# Nanobody variants against a bacterial PilZ domain-containing protein

Target, a bacterial PilZ domain-containing protein: MAETMDPHSIVVVSLHSPKERLWGELLDVSSAGVTLRGIDLGSFDHFVSEVLHPEGDRIGLPTLFFPMLRIERIALDEARGSVPSLAETFEKKVGRSLVDYLAQFA

Starting nanobody, numbered sequentially along the chain: QLQLVESGGGLVQAGGSLRLSCTASGSVAIMGWFRQGPGKEREFVASIYWDDGITYYADSVKGRFTISRDNAKNTLYLQMNSLKSEDTAVYYCAAIARGSTLGRFAHWGKGTRVTVSS

Folding the sequences together gives this model.
């Protein structure tokens, strides 16, 4: 298990059975599971596109719960060398920090 | 440099109430309370999104504690009711600064001690 992470950290949650990777804002970690305000990692570019070109009301990230039996690991969304984190990429493309954006949708 | 100053800690009997305050010196996106009991790791208590006031609570305090803020005074509050001996801890105010790229609490107060006697 990864070390306990504080709520509101931006993370990637790796699941098994089946394998999935979710990206978003960590809300809770308990013995029962993980609560994440997030999306499938592969949907990141679509999310950015929808933030830039909303069809209606501005969008946020849905709140999801995963049972602990599904959790492989939780990792911080961090820059690695010259590769920015997804939160940094969001800020660069959208012009606002992810934290500020999500705080406006809560 | 964002600074956080807590106050309001003290000694209170079980079943009693106490209100903590924390004043921030700068602009915040999210604020929260954490606590550390004797011999225990620090744990999350509650958080609030600064602009719209949406809140999150640890299961152990739901229904008993209420987090709130006063935007004009840049001050965070924690109303603690129905206190139990296991609530005894040093309580820390923490913040995620406005404009922060990190989704982590990077700014912390020095803490205020709460002791709940039986």
């Amino acid at each position: 298990m990864a070390e306990t992470m504080d709520p509101h950290s931006i993370v990637v949650v790796s699941l098994h059975s089946p394998k999935e990777r979710l990206w978003g804002e960590l809300l809770d970690v308990s013995s029962a599971g993980v609560t994440l305000r997030g999306i499938d990692l592969g949907s990141f570019d679509h999310f950015v596109s929808e933030v830039l070109h909303p069809e209606g009301d501005r969008i946020g990230l849905p709140t999801l719960f995963f049972p602990m039996l599904r959790i492989e690991r939780i990792a911080l969304d961090e820059a690695r060398g010259s590769v920015p984190s997804l939160a940094e990429t969001f800020e660069k493309k959208v012009g606002r920090s992810l934290v500020d954006y999500l705080a406006q949708f809560a | 440099q964002l600074q956080l100053v807590e106050s309001g800690g003290g000694l209170v009997q079980a079943g009693g109430s106490l209100r903590l305050s924390c004043t921030a010196s700068g602009s915040v996106a999210i604020m929260g309370w954490f606590r550390q009991g004797p011999g225990k790791e620090r744990e999350f208590v509650a958080s609030i999104y600064w602009d719209d006031g949406i809140t999150y609570y640890a299961d152990s305090v739901k229904g008993r504690f209420t987090i709130s803020r006063d935007n004009a005074k840049n001050t965070l509050y924690l109303q603690m009711n129905s206190l139990k001996s296991e609530d005894t801890a040093v309580y820390y105010c923490a913040a995620i600064a406005r404009g922060s790229t990190l989704g982590r609490f990077a700014h912390w107060g020095k803490g205020t001690r709460v002791t709940v006697s039986s």

All structures, and all verdicts on whether a swap strengthens, weakens or maintains binding, are computed rather than measured.

## Trial 1: Y56V and I96E

Binder Y56 rests against target H8 and L27, and binder I96 against target H8 and V99. With both swapped, the variant ranks far worse than the start, which remains the working design.

No reliable binding pose emerges. Valine may be too short to replace the ring, and glutamate brings charge to a largely nonpolar contact, but their effects cannot be separated.

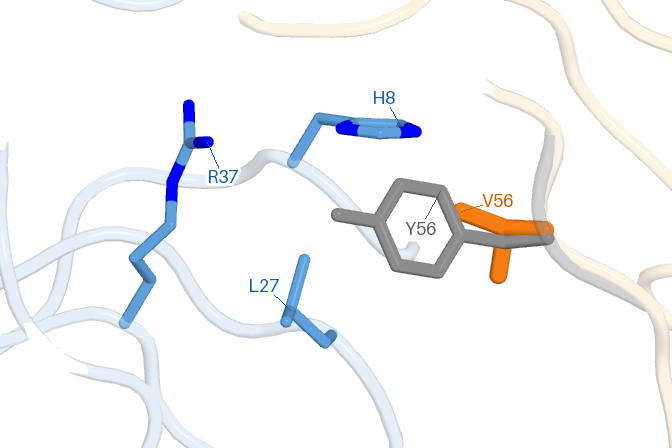
Y56V laid onto the earlier pose near target H8, L27 and R37, with the old side chain gray, the new one orange and target residues blue. Here and below, any dashes link polar atoms that lie close in one sampled model; the text goes by what most predictions agree on, which may be fewer bonds.

## Trial 2: Y49F and D52E

Binder Y49 hydrogen-bonds to target E25 and R37 and lies against H8, A103 and A106; binder D52 only grazes target A103, Q104 and A106. The pair brings a large predicted loss and is dropped.

F49 keeps target H8 and A103, E52 meets target A103, and binder R104 gains a salt bridge to target E78. Losing the tyrosine hydroxyl and its hydrogen bonds is a plausible cause, though D52E may contribute.

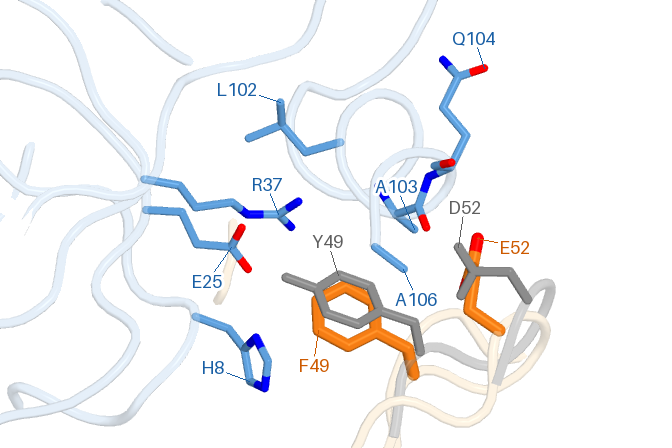
Y49F and D52E, with target residues including H8, E25, R37, A103 and A106.

## Trial 3: R104Y

Binder R104 makes only marginal contact with target S9 and L76. Tyrosine here ranks far worse, so arginine stays.

The variant cannot be placed on the target with confidence. The old contacts do not explain this, although arginine's charge may complement nearby target E78.

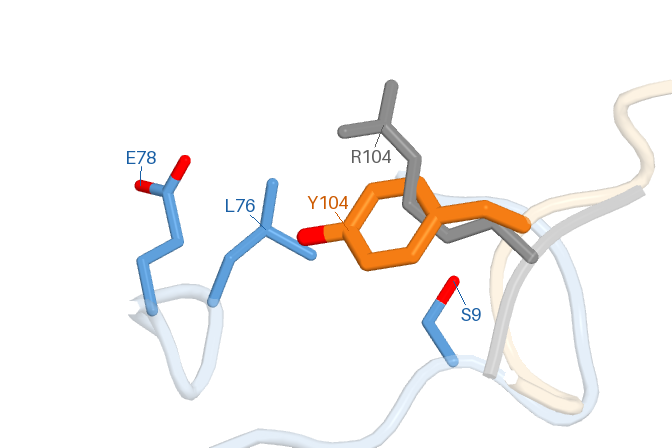
R104Y laid onto the earlier pose, beside target S9, L76 and E78.

## Trial 4: I54F

Binder I54 sits against A106, the target's last residue. The swap gives a predicted loss and is set aside.

F54 touches the same alanine. The larger ring finds no new partner and may simply fit less comfortably.

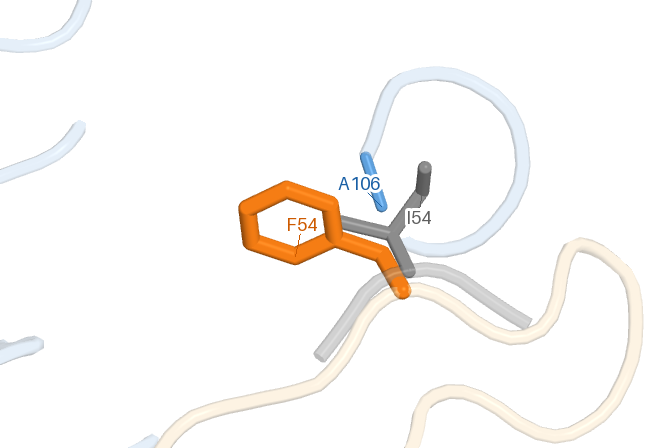
I54F next to target A106.

## Trial 5: Y49M

This swap changes only binder Y49, which bonds to target E25 and R37 and contacts H8, A103 and A106. The predicted loss is large, and the working design keeps tyrosine.

No dependable pose is found. Methionine has neither ring nor hydroxyl, suggesting that this site needs tyrosine's combination of flat packing surface and polar tip.

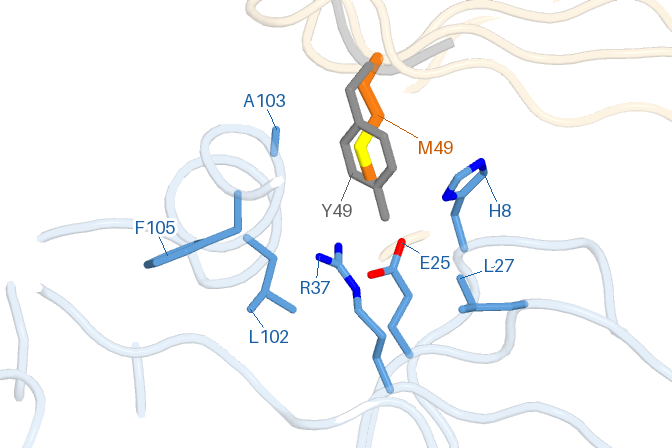
Y49M among target residues including H8, E25, R37 and A103.

## Trial 6: F105H

Binder F105 leans on target H8. Histidine ranks about the same and is not adopted.

H105 has no steady target contact, and the binder takes a different pose. The even result is therefore weak evidence that the two rings are interchangeable in the original arrangement.

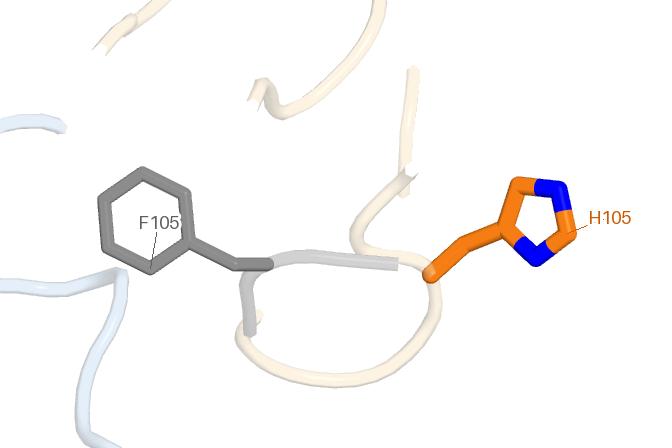
F105H with the old binder laid onto the new pose and no target residue close enough to draw.

## Trial 7: G99R

Binder G99 hydrogen-bonds through its backbone to target D100. The arginine variant ranks worse, leaving glycine in place.

R99 loses that bond and merely brushes target S97. Neighboring binder R98 gains a backbone hydrogen bond to target S97 and a salt bridge to D100, evidently without compensating. Glycine may permit a loop shape that a larger residue disturbs.

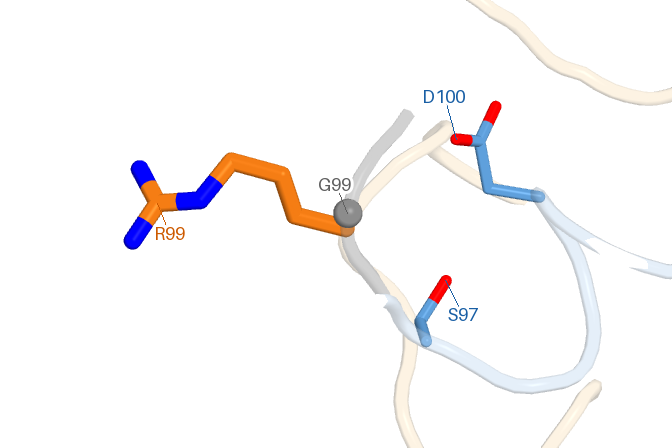
G99R near target S97 and D100.

## Trial 8: G103Q

Binder G103 shares a backbone-to-backbone hydrogen bond with target S9. Glutamine yields a predicted gain, and this variant becomes the working design.

In place of the S9 bond, Q103 hydrogen-bonds to target E25 and the H8 backbone, and nestles against target I10 and V99. Binder I96 loses its contact with target H8. The likely benefit is a side chain occupying space that glycine leaves empty, between polar and nonpolar partners.

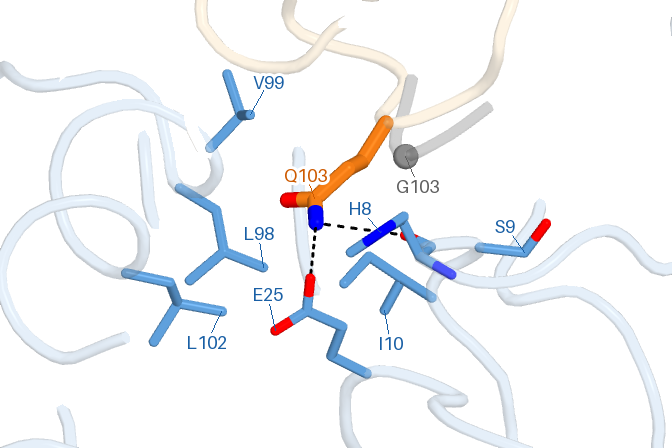
G103Q with target residues including H8, S9, I10, E25 and V99.

## Trial 9: L102N

Binder L102 has no consistent partner on the target. Asparagine leaves the ranking essentially unchanged, and the working design stays as it is.

N102 skims target I10, S85 and E88. Binder A29 picks up target V99, while binder R42 loses its hydrogen bond to target T4 and its salt bridge to D6. These shifts may offset each other.

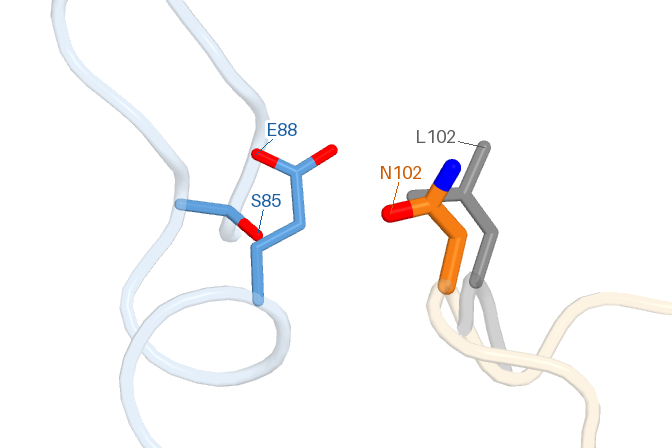
L102N near target S85 and E88.

## Trial 10: T101N

Binder T101 lies against target E88 and hydrogen-bonds to E91. A predicted loss follows the swap, so threonine is retained.

N101 makes only glancing contact with target A87, E88, E91 and S97. Threonine's compact pairing of hydroxyl and methyl probably fits this helix better than a longer amide.

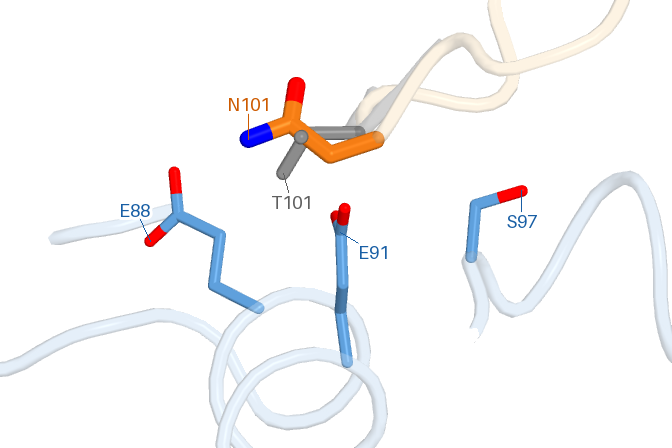
T101N beside target E88, E91 and S97.

## Trial 11: D52T and L102N

Binder D52 lightly touches target A103, F105 and A106, while binder L102 lacks a steady contact. Together the swaps rank better, and both enter the working design alongside G103Q.

T52 settles against target A106, and N102 grazes target S85, E88 and V99. Binder I96 gains contact with target V99, and binder Q103 with target H8. Since L102N alone is neutral, D52T is the likelier source of the gain, perhaps by removing a negative charge near the end of the target chain.

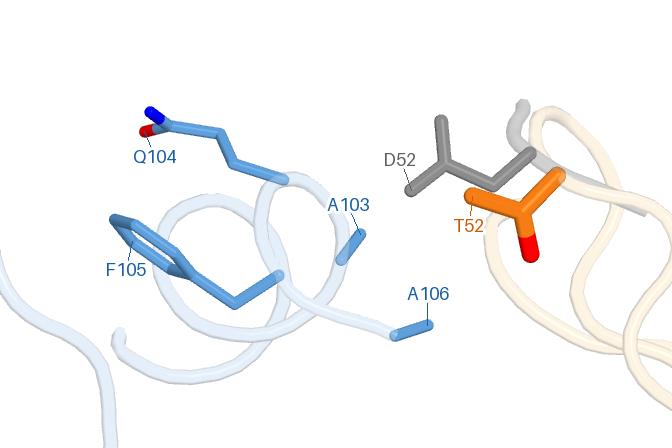
D52T with target A103, Q104, F105 and A106.

## Trial 12: N102L

Binder N102, at the fringe of target S85, E88 and V99, reverts to leucine. There is no clear predicted gain or loss, and N102 stays.

L102 brushes target S85 and V99, and binder R42 loses its hydrogen bond to target T4. The tolerance for either residue supports D52T as the useful half of the previous pair.

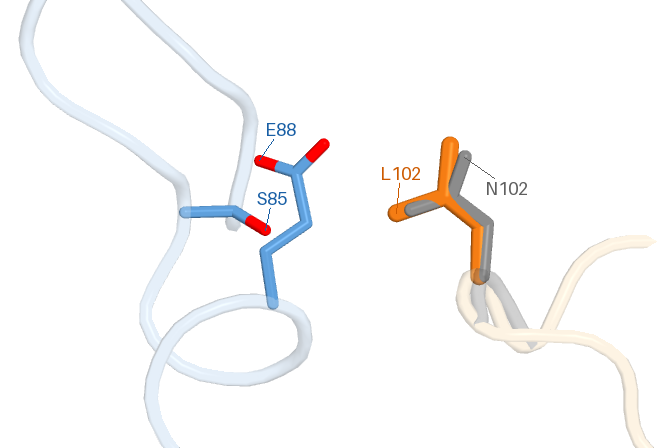
N102L near target S85 and E88.

## Trial 13: S47R

Binder S47 hydrogen-bonds to target H8. Arginine ranks far worse and is discarded.

The prediction offers no trustworthy pose. Binder side chains already surround target H8, probably leaving no room for a long, charged one.

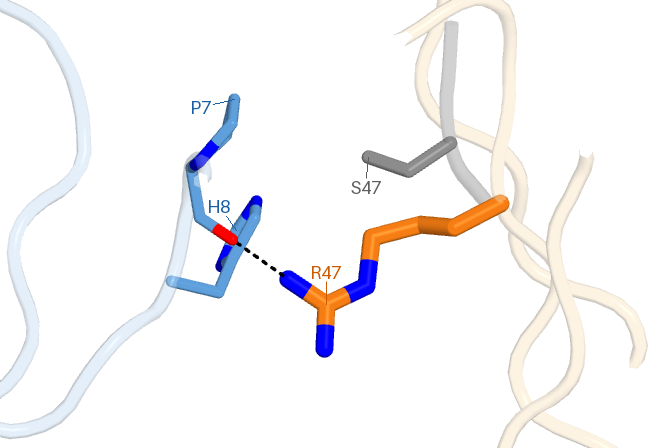
S47R beside target P7 and H8.

## Trial 14: I54T

In the working design, binder I54 only just reaches target A106. Threonine produces a predicted gain and is carried forward.

T54 hydrogen-bonds to the backbone of target A106, and binder T52 now does too. Together with I54F, this suggests that the target's chain end favors small hydrogen-bond donors over hydrophobic bulk.

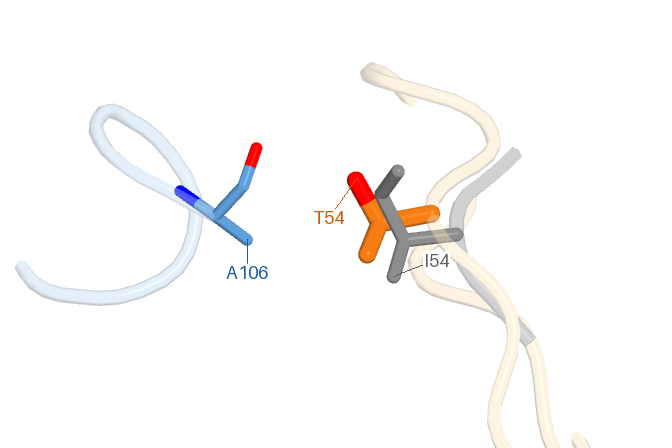
I54T next to target A106.

## Trial 15: S100F

Binder S100 is in slight contact with target S97 and V99. With phenylalanine the design ranks worse, so serine remains.

F100 touches the same residues just as faintly, so contacts do not explain the loss. The ring may be left exposed to solvent.

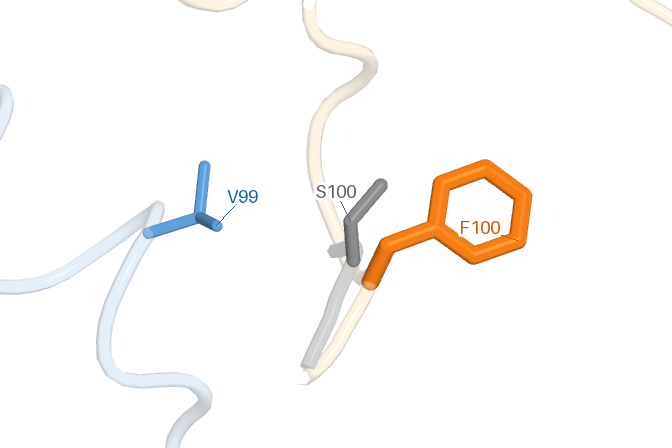
S100F near target V99.

## Trial 16: Q103S

Binder Q103 hydrogen-bonds to target E25 and the H8 backbone, and presses against target H8, I10 and V99. Serine ranks about level, and glutamine is kept.

S103 preserves the bond to the target H8 backbone and the I10 and V99 contacts. Binder Y49 gains a hydrogen bond to target H8, binder I96 shifts from target V99 to H8, and binder R98 meets target D100. The bond to target E25 thus appears dispensable here, and the contacts common to serine and glutamine probably matter more.

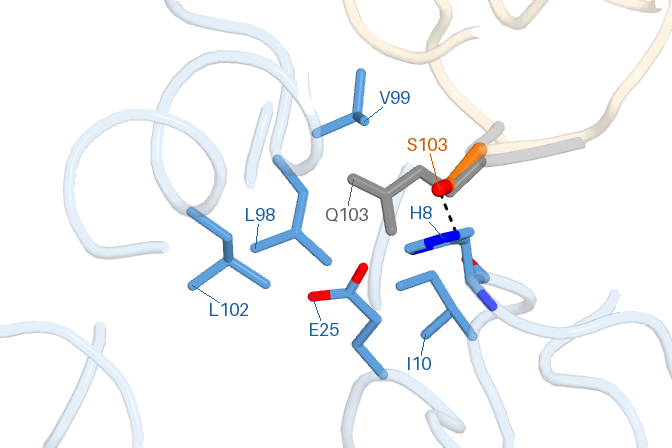
Q103S with target residues including H8, I10, E25 and V99.

## The final design

The best design carries D52T, I54T, L102N and G103Q. It ranks far better than the start, and its interface is predicted with confidence.

Final sequence: QLQLVESGGGLVQAGGSLRLSCTASGSVAIMGWFRQGPGKEREFVASIYWDTGTTYYADSVKGRFTISRDNAKNTLYLQMNSLKSEDTAVYYCAAIARGSTNQRFAHWGKGTRVTVSS

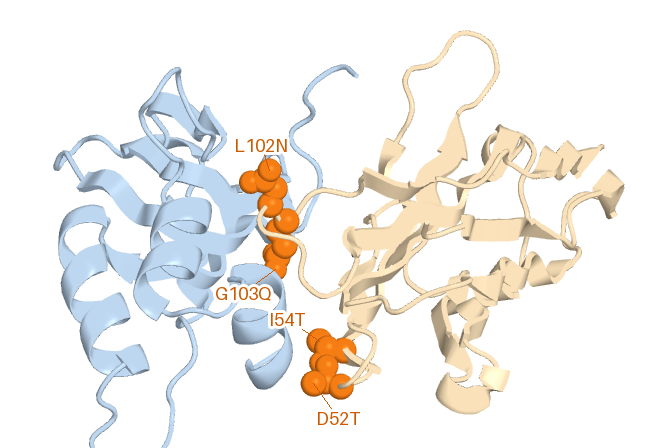
The whole final complex, with the target pale blue, the binder pale orange and side chains that differ from the start as orange spheres.

## What this target wants from a binder

The modelled interface centers on target H8, surrounded by binder I30, S47, Y49, Y56, Q103 and F105. Nearby, binder F34, R42 and F44 hold the target segment containing T4, D6 and P7. The predictions favor a small serine at binder position 47 and tyrosine at 49, whose hydroxyl reaches target E25 and R37.

They also favor threonines at binder 52 and 54 to bond with the target A106 backbone, and glutamine or serine at binder 103 to engage the target H8 backbone, I10 and V99. Along the target's helices, binder G99 suits target D100, and binder T101 suits target E88 and E91. Binder position 102 accepts leucine or asparagine, while R104 is worth keeping despite its sparse contacts.

On the binder, the predictions disfavor arginine at 47 or 99, phenylalanine at 54 or 100, methionine at 49, asparagine at 101 and tyrosine at 104. The pairs Y56V with I96E and Y49F with D52E are also best avoided.